# An antibody Fv against a DUF6894 protein from Ancylobacter

The starting design is an antibody Fv modelled against a DUF6894 domain-containing protein from Ancylobacter. All structures and outcomes here are computed: plausible predictions that no experiment has checked.

Target: MPLYRFRLTGQDQETPVDLPDDDAAWAQVRALCGEILTDVNANLPSGADWQITATDHRGQDVGSIRIVASRRQRPLS

Starting design: VH: DVQLQQSGAELVRPGASVKLSCKASGYTFTSYVMHWVKQTPVHGLEWIGAIHPKLGMQAYSQKFKGKATKTADKSSSTAYMELRSLTSEDSAVYYCTISRISDGVFKYWGQGTLVTVSS VL: DIVMTQSPKSMSMSVGERVTLSCKASENINSYLSWYQQKPEQSPKLLIYGASNRHTGVPDRFTGSGSATDFTLTLSSVQAEDLADYYCGQGQGLNATFGAGTKLELK

Backbone model:
Amino acid sequence: MPLYRFRLTGQDQETPVDLPDDDAAWAQVRALCGEILTDVNANLPSGADWQITATDHRGQDVGSIRIVASRRQRPLS
Amino acid sequence: DVQLQQSGAELVRPGASVKLSCKASGYTFTSYVMHWVKQTPVHGLEWIGAIHPKLGMQAYSQKFKGKATKTADKSSSTAYMELRSLTSEDSAVYYCTISRISDGVFKYWGQGTLVTVSS
Amino acid sequence: DIVMTQSPKSMSMSVGERVTLSCKASENINSYLSWYQQKPEQSPKLLIYGASNRHTGVPDRFTGSGSATDFTLTLSSVQAEDLADYYCGQGQGLNATFGAGTKLELK
């Protein structure tokens, strides 16, 4: 099975995963985004900026999704 | 109550394999990343690897790639780790612990499983 | 892999003294740093997450600080029950790394 690497912006580590093809790697990018968006403990704070990127065994980009969160902050009176 | 109940101590011979278990309760098993950690007096805590039960994604520390194999059984909420080709250097306490995918924070730990490899 | 370097390896203290433990990452980990306490025959317990946030039930004498690569855990006044091994750990996603630990002992 070909090796793909997944990276989240804001950390310098990559997660290696064996997947059958590019379509599977792209599906994993989407699934990771879904898990982050639904993760109660990871709440997207105002100004959050995550990017999930998959690369193939040659280091070529398969695809990425960027999540940018903006939430109104109540000013201190 | 979140609980991670690990299998009992193992006494095994060099060259054999052992399969450790970690049964989860009190949370949604598929919503957390399951991690395995080795502890020895010499090295302290060493991260072995992780598995996401829902996504099927896995990662291993380079040191443990080829030594450890992880699986997860969603129907029983149980994670497994098999250690192969055991040597005395594999004698350790092994923990399971969980995190959210977003933060790598280990709030909950199993009680640990002692593995002793002796001739 | 990211390497986490803890210092000192061990430290002997009297009750009431201020203690500072160091944890350094080989590359920028932002604030994805946690501190764990482990007493003999026990599993590790979370003390600090996100570099500076105390976990529920952790006494306020424990303070975490730092970001990027340099992190510290400070005990403002050591108590007898604080004798333990202390580990820093970094992680996000499907990755984690621990430091080698610091042993805190009483004189």

Binder residues carry HC (heavy chain) or LC (light chain), numbered sequentially along each chain rather than by an antibody scheme. Unprefixed residues are the target's.

CDR-H2 and CDR-H3 lie along a target helix. HC L55, HC M57 and HC I101 gather around L32, while HC K54 and HC R100 form salt bridges with E35 and D39. CDR-L3 rests against Q13 and T15. Each mutant is built on, and compared with, the best design so far, called the incumbent.

## The helix and the D39 loop

The first mutant is HC S102K + HC D103S + LC Q92L. HC S102 hydrogen-bonds to D39 and packs against A42, HC D103 grazes N41, and LC Q92 grazes Q11 and W50. Predicted affinity falls sharply. No reliable pose emerges, so explanations are tentative, but lysine may be too long for the serine's place beside D39.

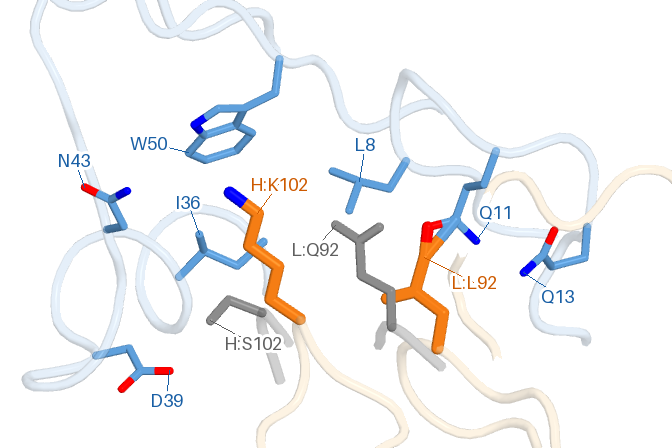
HC S102K and LC Q92L near target D39, Q11 and W50, with old side chains gray, new ones orange and target residues blue. In every panel, a dashed line is a polar contact in that particular model; the text counts only contacts that most of the models share.

Next, HC R100K + HC S102R + LC L94R changes the arginine that pairs with D39 and touches N41, the serine bonded to D39, and the leucine against T15. The probable result is a severe impairment. The model cannot place the binder with confidence, which suggests that positive charge alone does not satisfy D39.

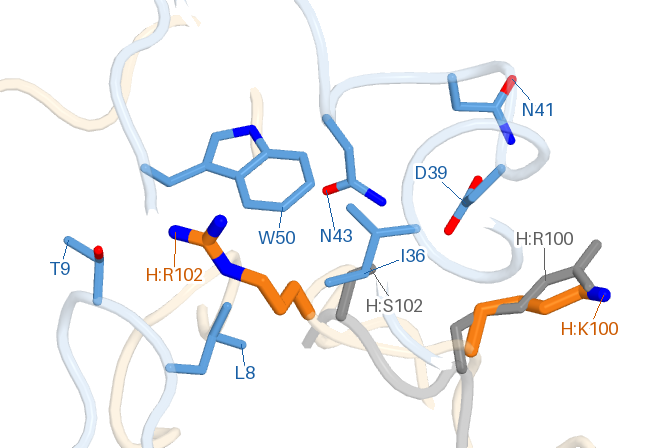
HC S102R and HC R100K near target I36, D39 and N41.

In HC L55I + HC R100N + LC A96L, the old leucine contacts A31, L32 and E35 and bonds to Q28 through its backbone. HC R100 pairs with D39, and LC A96 has no lasting contact. The model says the interface weakens. The pose is uncertain; asparagine may lack arginine's reach, and isoleucine branches closer to the backbone than leucine.

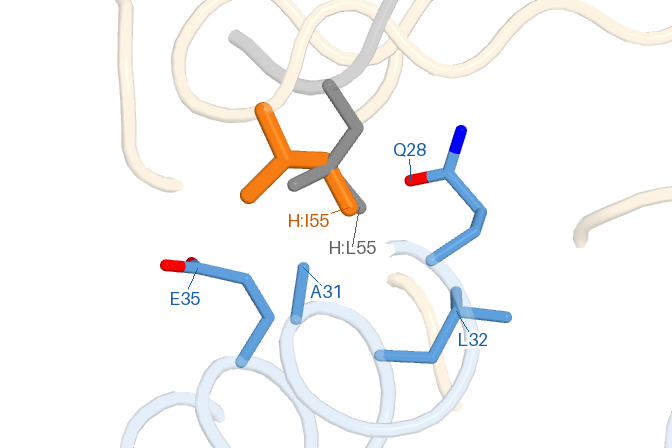
HC L55I near target Q28, A31, L32 and E35.

## The Q13 loop and the helix contacts

HC Q58M + LC Y32F + LC N95P alters light contacts with T15 and P16 (HC Q58) and W50 (LC Y32), plus the packing of LC N95 against Q13. It is expected to weaken binding greatly. No dependable pose remains. Each edit removes a polar group, and proline may also distort CDR-L3.

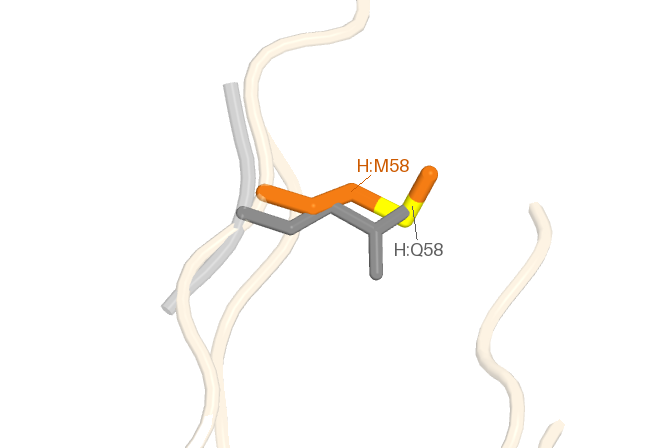
HC Q58M laid onto the earlier design's pose, with no target residue close enough to draw.

HC I101L + HC S102G + LC L94G replaces the isoleucine lying on L32, E35 and I36, the serine at D39 and the leucine at T15. Predicted affinity drops steeply, and the pose is unresolved. The glycines give up side-chain contacts and may loosen both loops.

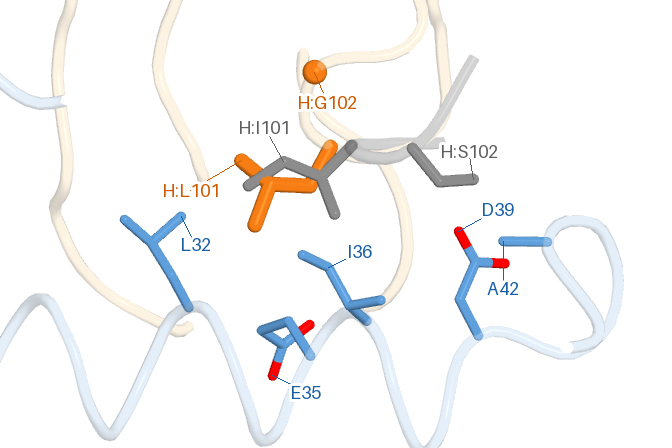
HC I101L and HC S102G laid onto the earlier pose, near target L32, E35, I36 and D39.

HC K54Y + LC N95H + LC A96L edits the salt-bridge partner of E35, the asparagine against Q13 and an alanine without steady contact. A large impairment is probable. With no trustworthy pose, the lost charge cannot be separated from the added bulk in CDR-L3.

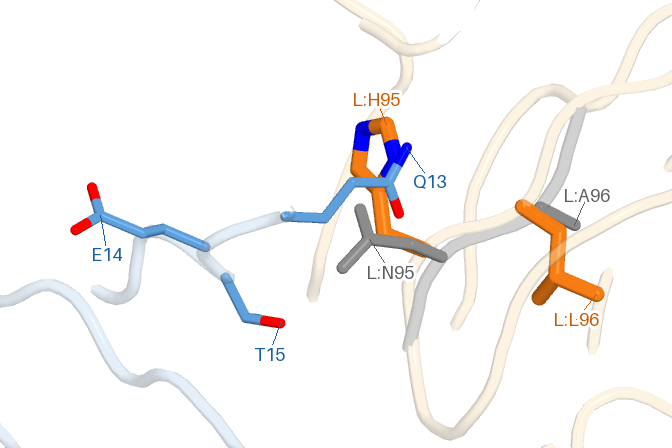
LC N95H and LC A96L laid onto the earlier pose, near target Q13, E14 and T15.

HC S102G + LC Q92S + LC N95T changes the residues that bond to D39, brush Q11 and W50, and pack against Q13, respectively. The model says the interface becomes much weaker, and it settles on no pose. Losing the serine hydroxyl is a plausible cause, though it is not isolated.

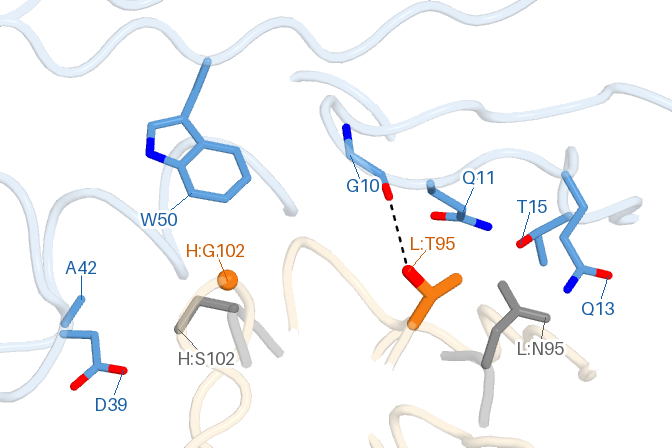
HC S102G and LC N95T near target D39, A42, Q11 and Q13.

HC L55P + HC S102R + LC N30D alters the leucine on the helix, the serine at D39 and an asparagine with no regular target contact. Binding is expected to suffer badly. The pose is again doubtful. Proline could strain the backbone that bonds to Q28, and arginine could crowd the serine's site.

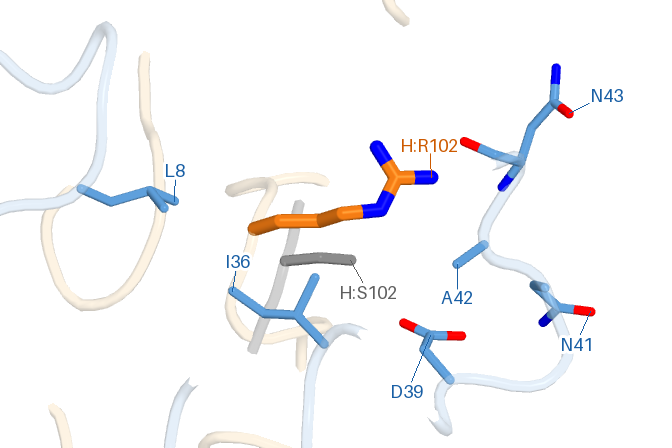
HC S102R near target I36, D39, N41 and A42.

In HC I101Y + LC G93E + LC N95D, the isoleucine sits on L32, E35 and I36, the glycine skims Q11, and the asparagine meets Q13. Computed affinity is far lower, with no convincing placement. Tyrosine may be too large for the helix surface, and the new acids may be repelled by D12.

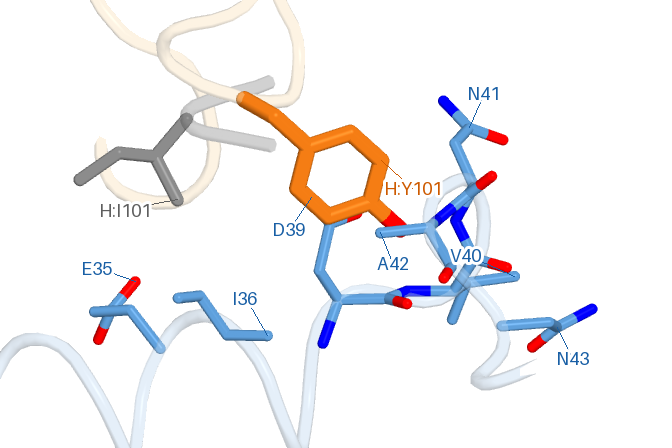
HC I101Y laid onto the earlier pose, near target E35, I36 and D39.

HC Q58T + HC D103T + LC N95T puts threonine in place of a glutamine grazing T15 and P16, an aspartate grazing N41, and the asparagine against Q13. The probable outcome is a large improvement, and this mutant becomes the incumbent.

LC T95 packs against both Q11 and Q13, while HC T58 and HC T103 only brush T15 and N43. Elsewhere, LC Y32 gains a hydrogen bond to W50, HC I101 reaches L8, and HC L55 trades A31 and E35 for packing on Q28. The HC K54 salt bridge disappears. Compact, polar threonine may suit the Q13 loop, and removing an acid near D39 may ease repulsion. No edit earns sole credit, especially as LC N95T also appeared in a losing mutant.

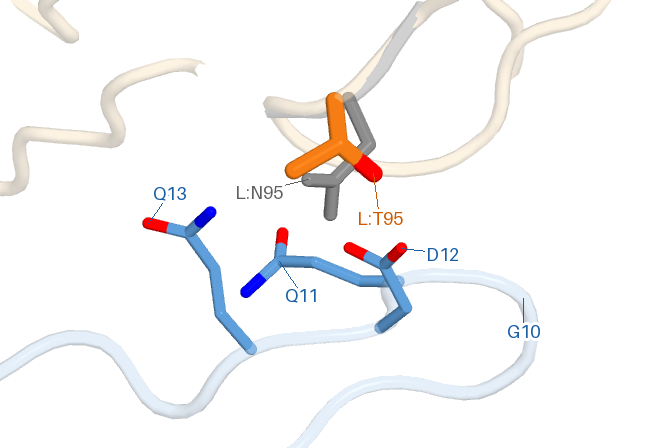
LC N95T near target G10, Q11, D12 and Q13, with the old binder laid onto the new pose.

## The W50 surface and the surrounding loops

HC L55V + HC S102R + HC T103Y starts from the new incumbent. Here HC L55 contacts Q28 and L32, HC S102 bonds to D39 and packs against I36 and L44, and HC T103 skims N43. The model says the interface weakens considerably.

Valine keeps the backbone bond to Q28 and the L32 contact, and tyrosine merely grazes N43 and P45. Arginine lies on W50 instead of engaging D39, probably because it is too long for the serine's niche. Hydrogen bonds from HC H52 to E35 and LC Y32 to W50 vanish, and the returning HC K54 salt bridge does not compensate.

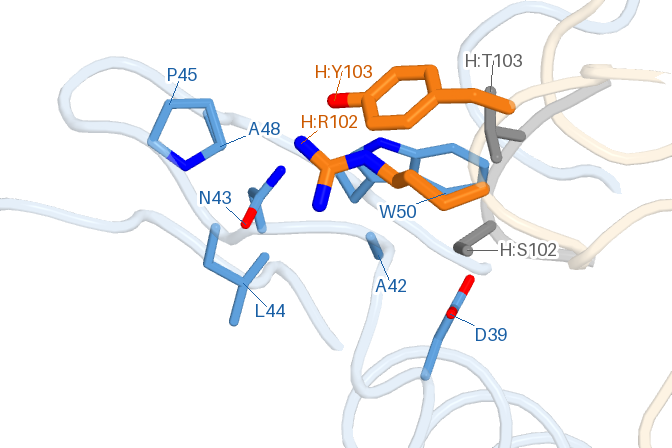
HC S102R and HC T103Y near target D39, N43, P45 and W50.

LC Q92Y + LC L94S + LC T95Y rewrites CDR-L3. LC Q92 packs against G10 and W50, LC L94 touches Q11 and bonds to it through the backbone, and LC T95 meets Q11 and Q13. It is expected to weaken binding severely. No credible pose results; the aromatic rings may overfill this closely fitted region.

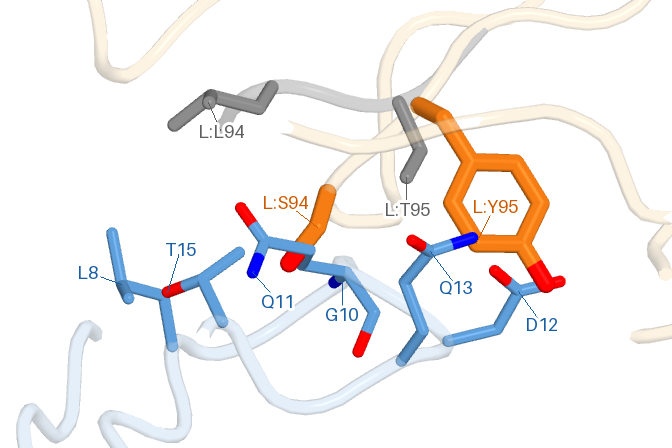
LC L94S and LC T95Y laid onto the earlier pose, near target Q11, Q13 and T15.

HC G56P + HC V105I + LC S31E changes a glycine grazing P16 and V17, a valine without steady contact and a serine grazing P45. Predicted affinity improves, making this the incumbent.

HC I105 now packs against N41, whereas HC P56 only brushes V17 and Q28, and LC E31 brushes L44 and P45. HC T103 gains a hydrogen bond to D39, and HC S102 reaches W50. HC R100 bonds to T38 but loses its salt bridge, and packing at L8 and Q28 is lost. Isoleucine's extra reach and proline's stiffening of CDR-H2 may help, though neither is tested alone.

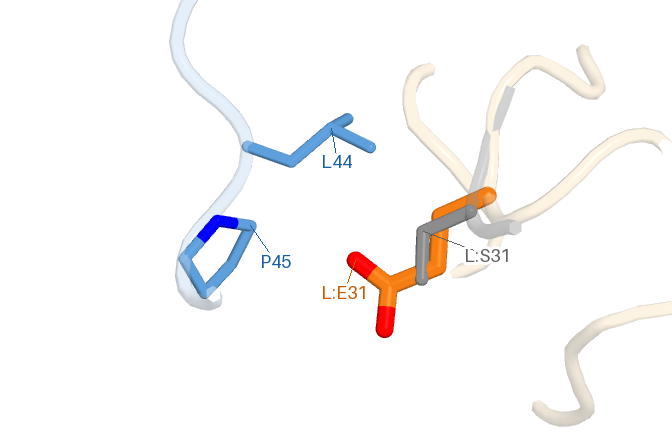
LC S31E near target L44 and P45.

In HC A59G + LC N30D + LC T95I, the alanine packs against Q13 and the asparagine has no stable contact. The threonine spans Q11, D12 and Q13, hydrogen-bonding to the D12 backbone. A major impairment is probable.

Isoleucine retains only Q11, glycine scarcely reaches Q13, and aspartate stays out of contact. The HC T103 bond to D39 and the HC I101 contact with L32 also go. Isoleucine branches like threonine but lacks its hydroxyl, so the missing D12 bond likely contributes.

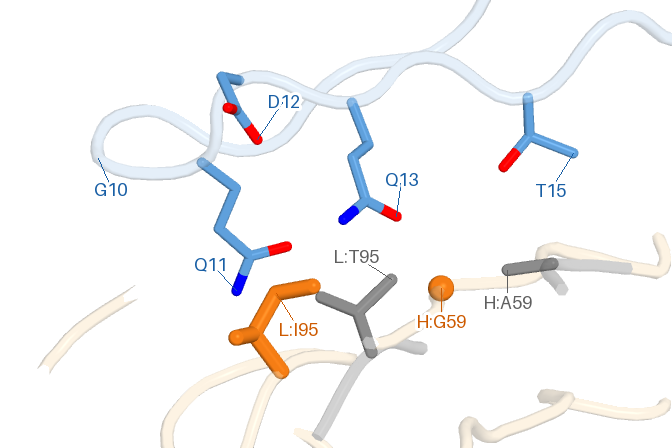
LC T95I and HC A59G near target Q11, D12 and Q13.

LC G93F + LC L94M + LC T95H replaces a glycine skimming L8 and Q11, a leucine that packs on T15 and bonds to Q11 through its backbone, and the threonine bonded to D12. The model says the interface is much weaker.

Phenylalanine packs against F6, R7, L8, L32 and I52, but the pose shifts. Methionine hardly meets T15, histidine keeps only Q13, HC H52 loses its packing on E35, and HC A59 and HC Y60 lose Q13. The new hydrophobic contacts appear to come at the expense of the existing fit.

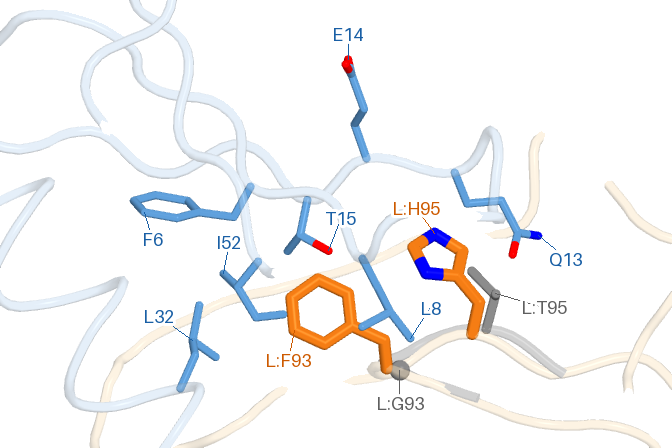
LC G93F and LC T95H near target F6, L8, Q13 and L32.

## What the target wants

The best design carries HC G56P + HC Q58T + HC D103T + HC V105I + LC S31E + LC N95T. It is predicted to bind far better than the start, with a confidently modelled interface.

Final design: VH: DVQLQQSGAELVRPGASVKLSCKASGYTFTSYVMHWVKQTPVHGLEWIGAIHPKLPMTAYSQKFKGKATKTADKSSSTAYMELRSLTSEDSAVYYCTISRISTGIFKYWGQGTLVTVSS VL: DIVMTQSPKSMSMSVGERVTLSCKASENINEYLSWYQQKPEQSPKLLIYGASNRHTGVPDRFTGSGSATDFTLTLSSVQAEDLADYYCGQGQGLTATFGAGTKLELK

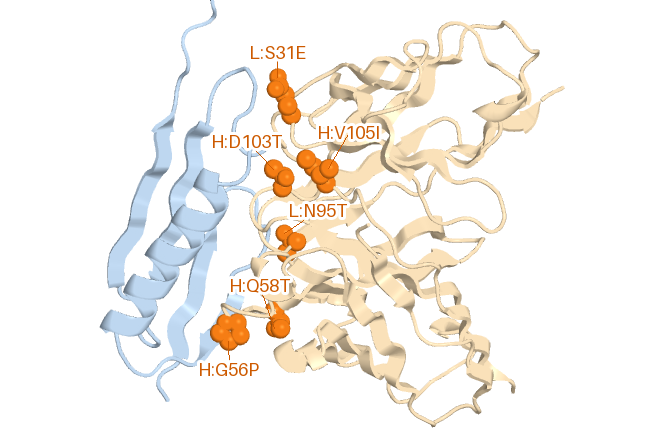
The final complex, with the target pale blue, the binder pale orange and side chains that differ from the start as orange spheres.

On the helix, the predictions favor aliphatic side chains around L32, supplied by HC L55, HC M57 and HC I101, with HC H52 and HC R100 hydrogen-bonding to E35 and T38. At D39 they favor small hydroxyl side chains, HC S102 and HC T103, over added positive charge. Neither starting salt bridge survives. HC I105 and LC Y49 cover N41, while LC Y32 and LC Q92 meet W50. Along Q11 to T15, the predictions favor LC L94, a compact polar LC T95 and HC A59, supported by backbone bonds from LC I2 and HC Y60.

They disfavor mutants that lengthen or remove the HC S102 side chain, replace HC L55, or put aromatic bulk in CDR-L3. Because every edit came in a combination, these preferences remain inferences about individual positions.